# Fitting a nanobody to an Enterococcus esterase surface

How does a binder hold a surface where charged and nonpolar groups sit side by side? This site on an SGNH hydrolase-type esterase domain-containing protein from Enterococcus mixes glutamates, hydrophobic helical patches and polar loops. Covering hydrocarbon can pay, but polar groups stripped of water need new partners. Every structure and binding effect here is a computer prediction, not a measurement.

Target: MHIYLSGDSLIARHEGYQQPILNHLLKEKDASIKITNTAVPGINSQQFLHQYNKLGPNQNFDYLVVLLGTNDLATHKQISLEQFKININEIITRLLKRYHSQQIILVSPPPVDENKQQFRTNHLVLTYSKILEEECIAYNLKFLSLYQLLSNQEVPVTQLLQGTLDDGLHFGETAYSIFSDALYELFVECKY

Starting nanobody: QVQLVESGGGSVQAGGSLRLSCAASGVTSDLNGMGWFRQAPGKQREFVAAILISDGSTYYADSVKGRFTITRDNAKNTMYLQMDSLKPEDTAVYYCNALERPSSLTTRNYWGQGTQVTVSS

Predicted starting complex, target first:
């Protein structure tokens, strides 16, 4: 199984591993998994779209995973909701030229610790995630809400958000394990 | 749980019109969106149009924009695709689709059996 992973720092981070932690955890779960990871720390939807020829998928993949919006919603460098929808729509239509809708998984931004995050609120996370969800519904894509995934665990969200940066955004290994489990479940899901 | 039944397909000359219907039955209260896909012989199934249940927003493939109109009758749980200015390239089996998200981690797709649309030159 060949997986395309892309997005921002949440996809790119190593969290102490020799490779992106998500690459490691997915391969640990299924040793047959091969990964192409083009994630760029700090990237937003507009920068991804402008760099699509460099960052976008350019070969056969079984699944494509894209996490964008975390930097779009940040108030100091914000992409407006209207422009975010336009950018996401364009990214999706480019992907659909080569890939089936059910190969494409959009992942929305995670919850944040507002006591530590200056430029991000959970209201903004949910607002921008709604755009991603609606686009996935319209185009029949797979969708994963990190906000709801991590907020619905028995472990408190603030504990899950304790990554090595401890900045209220970049979550730790427990959260990445939960995230990789959810992704793998989407990869093996029955298509009927 | 959800069953979809398409109707309204048939044969028409280029420039003509057809109106497709998709009736949804079963447990429809959890549907988030409905739409149309099509598949021509030897090609991949492609997106045509969609309507979101939450606010009625509509989406169209570039190839049909301005010619096709998707609408929904909430009282009848029925979705329609008005297809005007039909071209031979629109010839395909048209599938109704409904999408349900029972939780943030689960997406379910429902498909009709398809209805043939044939546009002759």
């Amino acid at each position: 199984m060949h997986i395309y992973l892309s997005g921002d720092s949440l996809i790119a981070r190593h969290e102490g591993y020799q490779q992106p932690i998500l690459n490691h955890l997915l391969k640990e779960k299924d040793a047959s998994i091969k990964i192409t990871n083009t994630a760029v720390p700090g990237i937003n939807s507009q920068q991804f779209l402008h760099q699509y020829n460099k960052l976008g998928p350019n070969q056969n993949f079984d699944y494509l995973v894209v996490l964008l919006g975390t930097n779009d919603l940040a108030t100091h460098k914000q992409i407006s909701l209207e422009q975010f929808k336009i950018n996401i729509n364009e990214i999706i239509t480019r992907l659909l030229k080569r890939y089936h809708s059910q190969q494409i998984i959009l992942v929305s931004p995670p919850p944040v610790d507002e006591n530590k995050q200056q430029f991000r609120t959970n209201h903004l996370v949910l607002t921008y995630s709604k755009i991603l969800e609606e686009e996935c519904i319209a185009y029949n894509l797979k969708f994963l809400s990190l906000y709801q995934l991590l907020s619905n665990q028995e472990v408190p969200v603030t504990q899950l958000l304790q990554g090595t940066l401890d900045d209220g955004l970049h979550f730790g290994e427990t959260a990445y394990s939960i995230f990789s489990d959810a992704l793998y479940e989407l990869f093996v899901e029955c298509k009927y | 749980q959800v069953q979809l039944v398409e109707s309204g397909g048939g044969s028409v000359q280029a420039g003509g019109s057809l109106r497709l219907s998709c009736a949804a039955s079963g447990v429809t209260s959890d549907l988030n969106g409905m739409g149309w896909f099509r598949q021509a012989p030897g090609k991949q199934r492609e997106f045509v149009a969609a309507i979101l249940i939450s606010d009625g927003s509509t989406y169209y493939a570039d190839s049909v924009k301005g010619r096709f109109t998707i609408t929904r009758d909430n009282a009848k749980n029925t979705m329609y695709l008005q297809m005007d200015s039909l071209k031979p390239e629109d010839t395909a089996v048209y599938y109704c689709n409904a999408l349900e998200r029972p939780s943030s981690l689960t997406t379910r797709n429902y498909w009709g059996q398809g209805t043939q649309v044939t546009v002759s030159s």

Numbering is sequential along each chain, not by an antibody scheme. Each step tests a substitution in the incumbent, the best binder so far, beginning with the starting nanobody.

## 1. R101→F

R101→F, in CDR3, makes the modelled interaction weaker. The arginine forms a salt bridge with target E133 and packs against it and target I137. Phenylalanine offers bulk but cannot pair with a carboxylate, a likely cost. The variant has no reliable pose, so its new contacts are unknown.

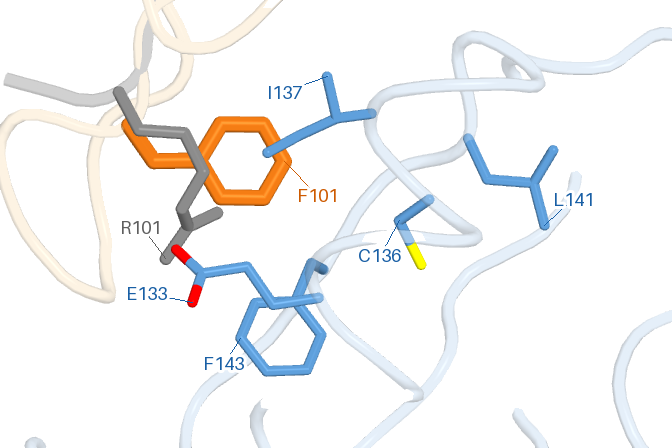
R101→F near target E133, I137 and F143, with the old side chain gray, the new one orange and target residues blue. These views use one predicted model apiece and draw its polar contacts as dashes; the text goes by what most predictions agree on, which may be fewer bonds.

## 2. R101→Q

With R101→Q, the modelled interaction gets much weaker, and placement is again uncertain. Glutamine can donate hydrogen bonds, but it is shorter and neutral, and probably cannot reproduce arginine's hold on target E133 and I137.

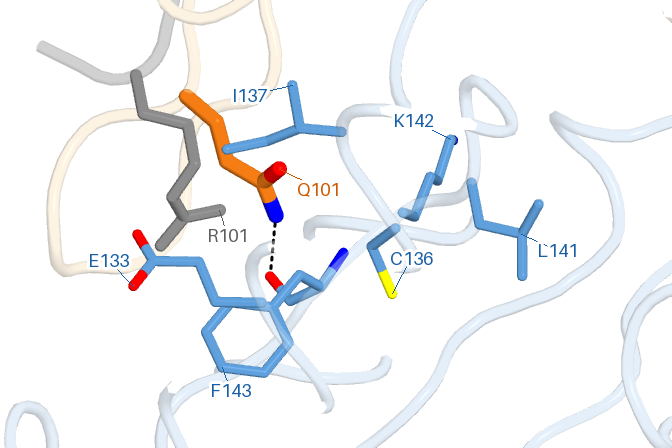
R101→Q near target E133, I137 and F143.

## 3. S54→Y

The modelled interaction weakens with S54→Y in CDR2. The serine only grazes target E134. A large ring may be awkward beside that carboxylate, though without a dependable pose the cause stays open.

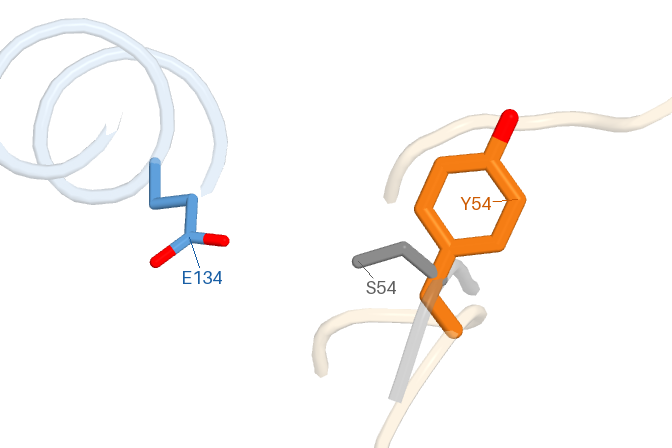
S54→Y beside target E134.

## 4. Y59→E

Y59→E, also in CDR2, leaves the modelled interaction far weaker. The tyrosine hydrogen-bonds to target K85 and E135 and packs against K85, A138 and Y139. Glutamate might pair with the lysine, but it gives up the ring and brings negative charge toward target E135, plausibly explaining why no clear pose emerges.

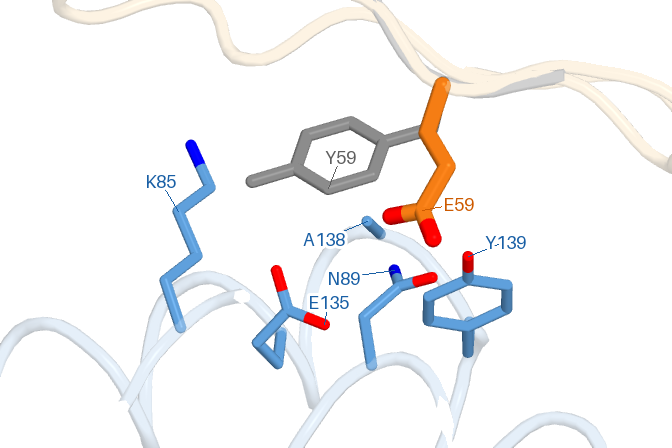
Y59→E overlaid on the earlier pose, near target K85, E135, A138 and Y139.

## 5. A50→V

A much weaker modelled interaction follows A50→V in CDR2. The alanine rests against target A138, while the valine variant cannot be placed reliably. Two facing methyl groups suggest a close fit with little room for branching.

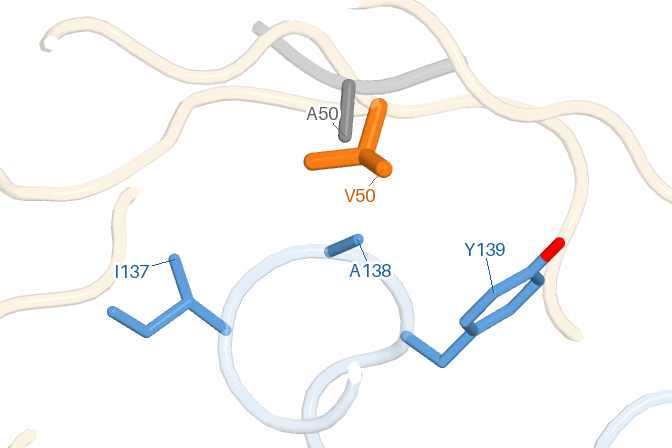
A50→V near target I137, A138 and Y139.

## 6. N32→Y

In CDR1, N32→Y sharply weakens the modelled interaction. The asparagine packs against target I137. Tyrosine could in principle cover more of that hydrophobic side chain, but the pose becomes uncertain, perhaps because the ring is too large.

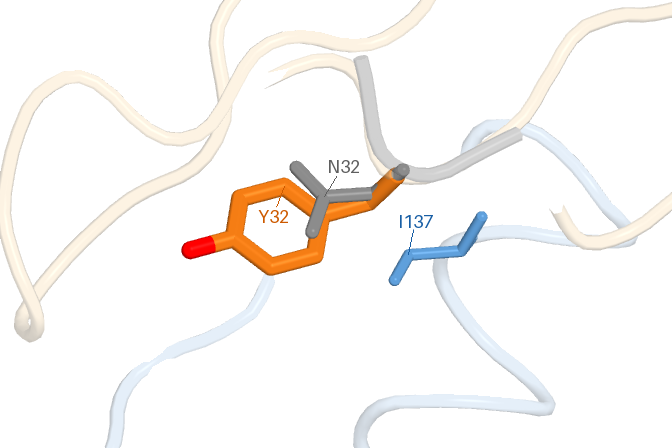
N32→Y beside target I137.

## 7. S103→V

S103→V, in CDR3, makes the modelled interaction much weaker. The serine has no consistent contact with the target and the variant has no trustworthy pose, so contacts do not explain this. A β-branched residue may disturb the loop's shape.

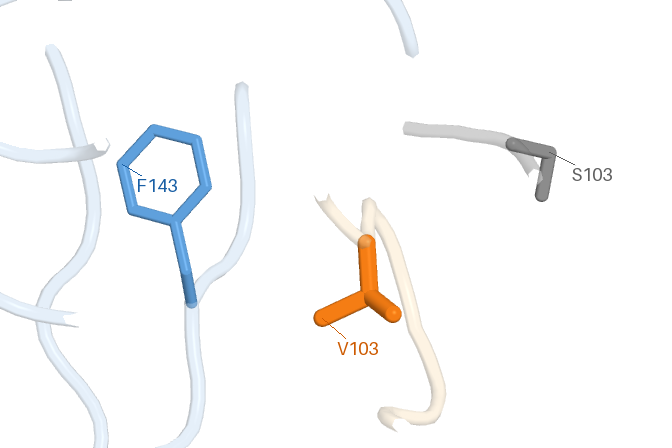
S103→V overlaid on the earlier pose, with target F143.

## 8. G33→E

The modelled interaction gets weaker with G33→E in CDR1. The glycine just brushes target I137. No firm pose is found for glutamate, which suggests that an added side chain crowds this spot or strains the binder's backbone.

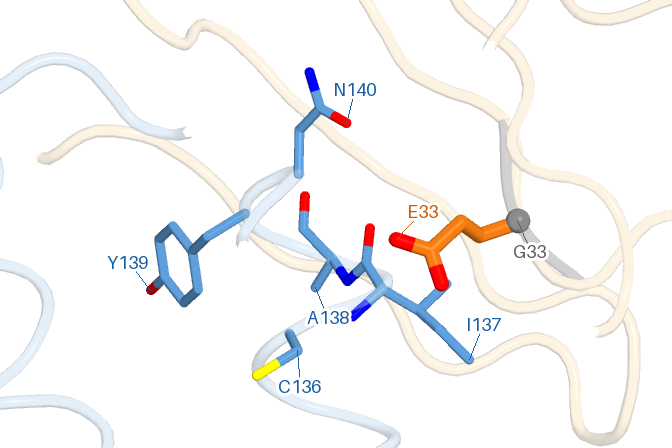
G33→E overlaid on the earlier pose, along target C136 to N140.

## 9. N109→Y

N109→Y, in CDR3, gives a weaker modelled interaction. The asparagine hydrogen-bonds to target N140. Tyrosine holds its polar group much farther out and probably misses that partner, although its placement is unresolved.

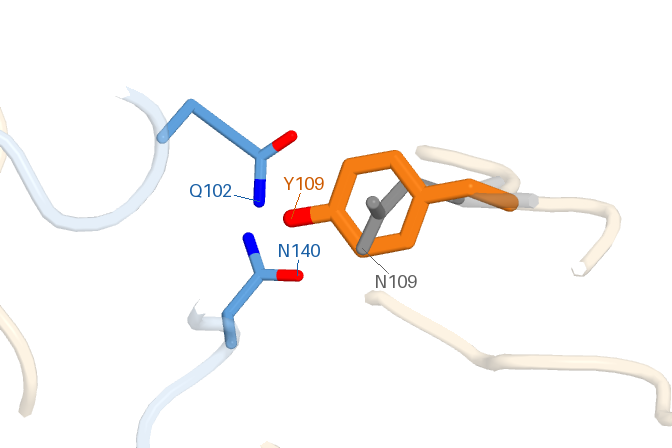
N109→Y overlaid on the earlier pose, near target Q102 and N140.

## 10. T107→I

After T107→I in CDR3, the modelled interaction is far weaker. The threonine makes only glancing contact with target E189, and the variant has no convincing pose. Isoleucine keeps the branching but loses the hydroxyl, so polarity may matter here.

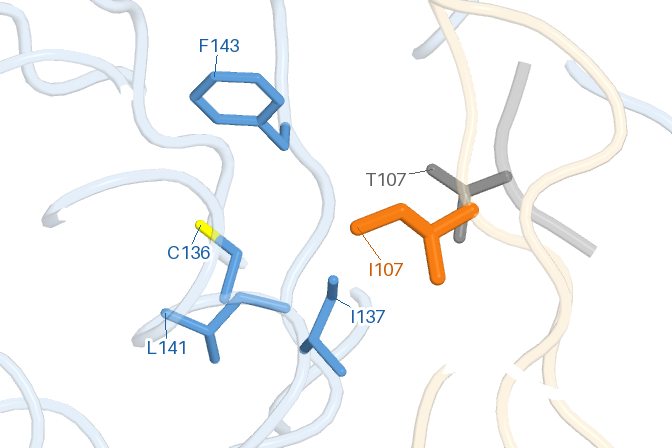
T107→I near target I137, L141 and F143.

## 11. L52→I

L52→I, in CDR2, greatly weakens the modelled interaction. The leucine packs against target E134, I137 and A138 on one helix, whereas its isomer yields no reliable pose. With hydrophobicity nearly equal, the position of the branch is the likely cause.

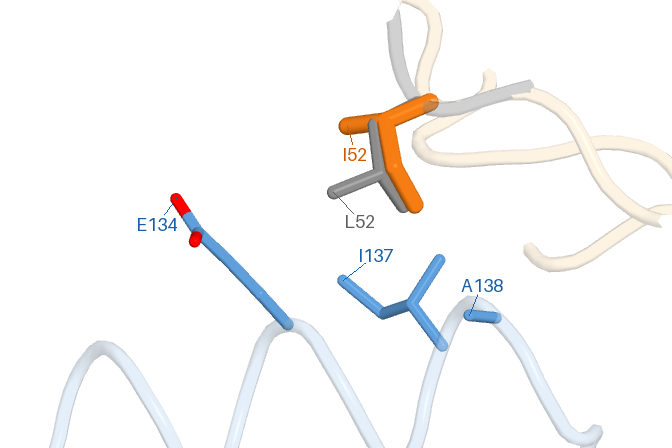
L52→I near target E134, I137 and A138.

## 12. G33→Y

With G33→Y, the modelled interaction becomes much weaker. Glycine's light touch on target I137 gives way to an uncertain pose. Tyrosine fares worse than the smaller glutamate, consistent with a shortage of space.

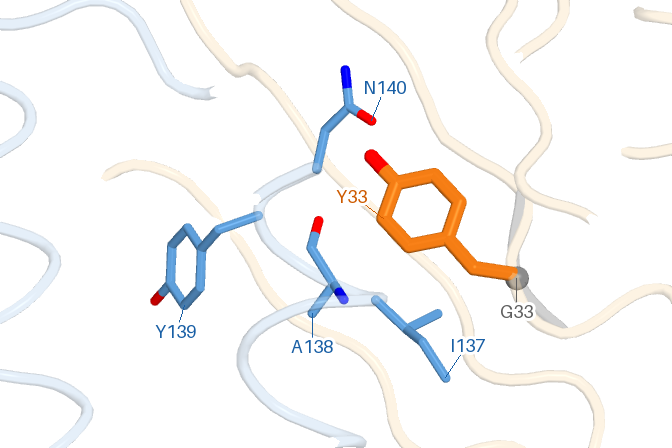
G33→Y overlaid on the earlier pose, along target I137 to N140.

## 13. R101→K

R101→K makes the modelled interaction far weaker, again without a settled pose. Lysine keeps the positive charge yet fares worse than phenylalanine, so charge alone seems insufficient. Arginine's reach and flat guanidinium probably let it both pair with target E133 and pack against target I137.

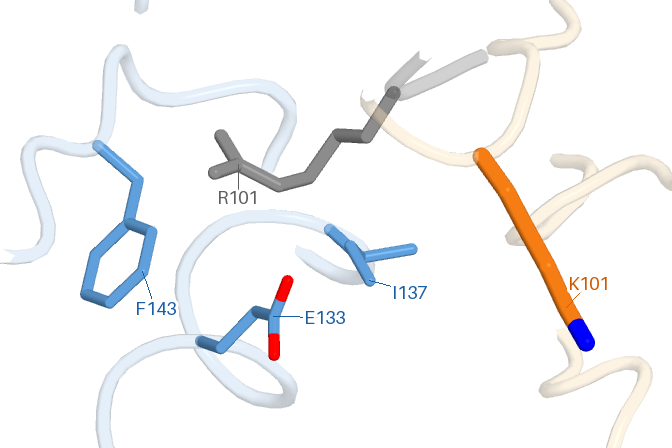
R101→K near target E133, I137 and F143.

## 14. T107→Q

The modelled interaction gets much stronger with T107→Q. In place of threonine's marginal contact with target E189, glutamine hydrogen-bonds to the backbone of target F143, in a strand. Its longer, flexible side chain apparently reaches a polar partner that isoleucine cannot satisfy. This variant becomes the incumbent.

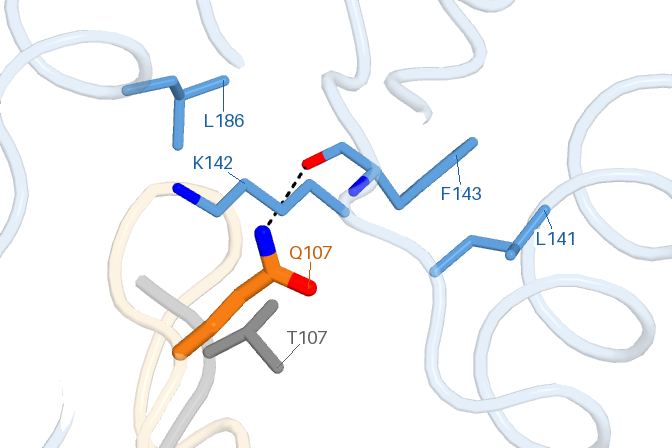
T107→Q near target L141, K142, F143 and L186.

## 15. S104→Y

S104→Y, in CDR3, makes the modelled interaction stronger than the Q107 incumbent's. Serine packs only against target Q148, while tyrosine extends across Q148, L149 and N152. This helical patch seems to suit a broad ring with a polar tip. The new incumbent carries both substitutions.

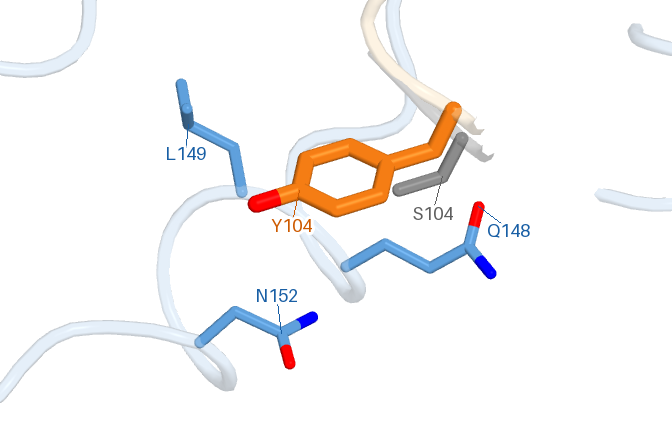
S104→Y near target Q148, L149 and N152.

## 16. L99→T

A stronger modelled interaction results from L99→T in CDR3. Leucine packs against target I137, whereas threonine only skims I137 and N140. The contacts do not explain the gain, though a smaller residue may let its neighbours settle more comfortably. The substitution is kept.

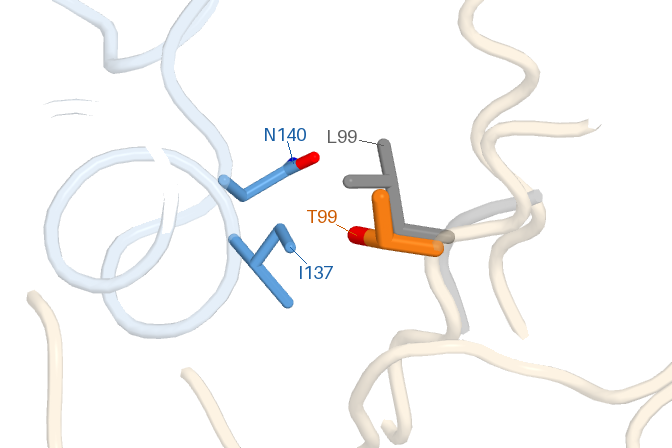
L99→T near target I137 and N140.

## The resulting design

The best design combines T107→Q, S104→Y and L99→T. Its modelled interaction is far stronger than the starting nanobody's, and its interface is predicted with confidence.

Final nanobody: QVQLVESGGGSVQAGGSLRLSCAASGVTSDLNGMGWFRQAPGKQREFVAAILISDGSTYYADSVKGRFTITRDNAKNTMYLQMDSLKPEDTAVYYCNATERPSYLTQRNYWGQGTQVTVSS

Some hydrogen bonds differ in this model. Binder Q107 now meets the backbone of target L141 rather than F143, binder N109 pairs with target Q102 rather than N140, and framework Q44 reaches the backbone of target R98.

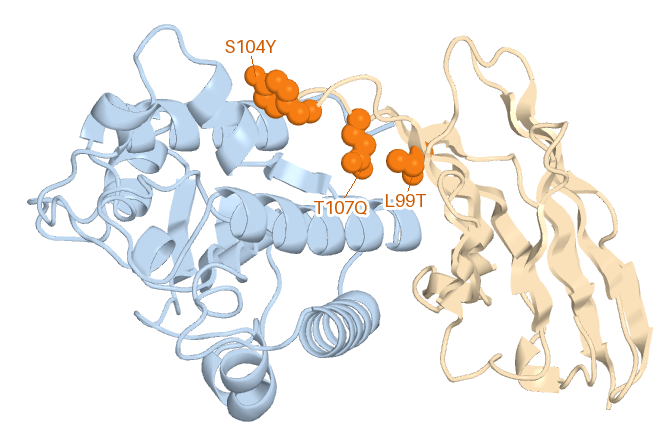
The whole final complex, with the target pale blue, the binder pale orange and the side chains that differ from the start as orange spheres.

## What this target wants

The predictions favor a precise fit along the target helix from E133 to Y139. On the binder, that means R101 for the salt bridge to target E133, Y59 for combined packing and hydrogen bonding, L52 for shape, and small residues at N32, G33 and A50. Framework F37 and F47 add packing near target N140 and Y139, though neither is varied here.

In CDR3, they favor a long polar side chain such as Q107 for the target's L141 to F143 backbone, an aromatic Y104 over target Q148, L149 and N152, the compact amide of N109, and threonine over leucine at 99.

They disfavor added bulk at binder positions 32, 33, 50, 54 and 109, glutamate at 59, and hydrophobic branching at 103 and 107. Even conservative swaps such as L52→I and R101→K carry large predicted costs, so side-chain geometry appears to matter as much as chemical class.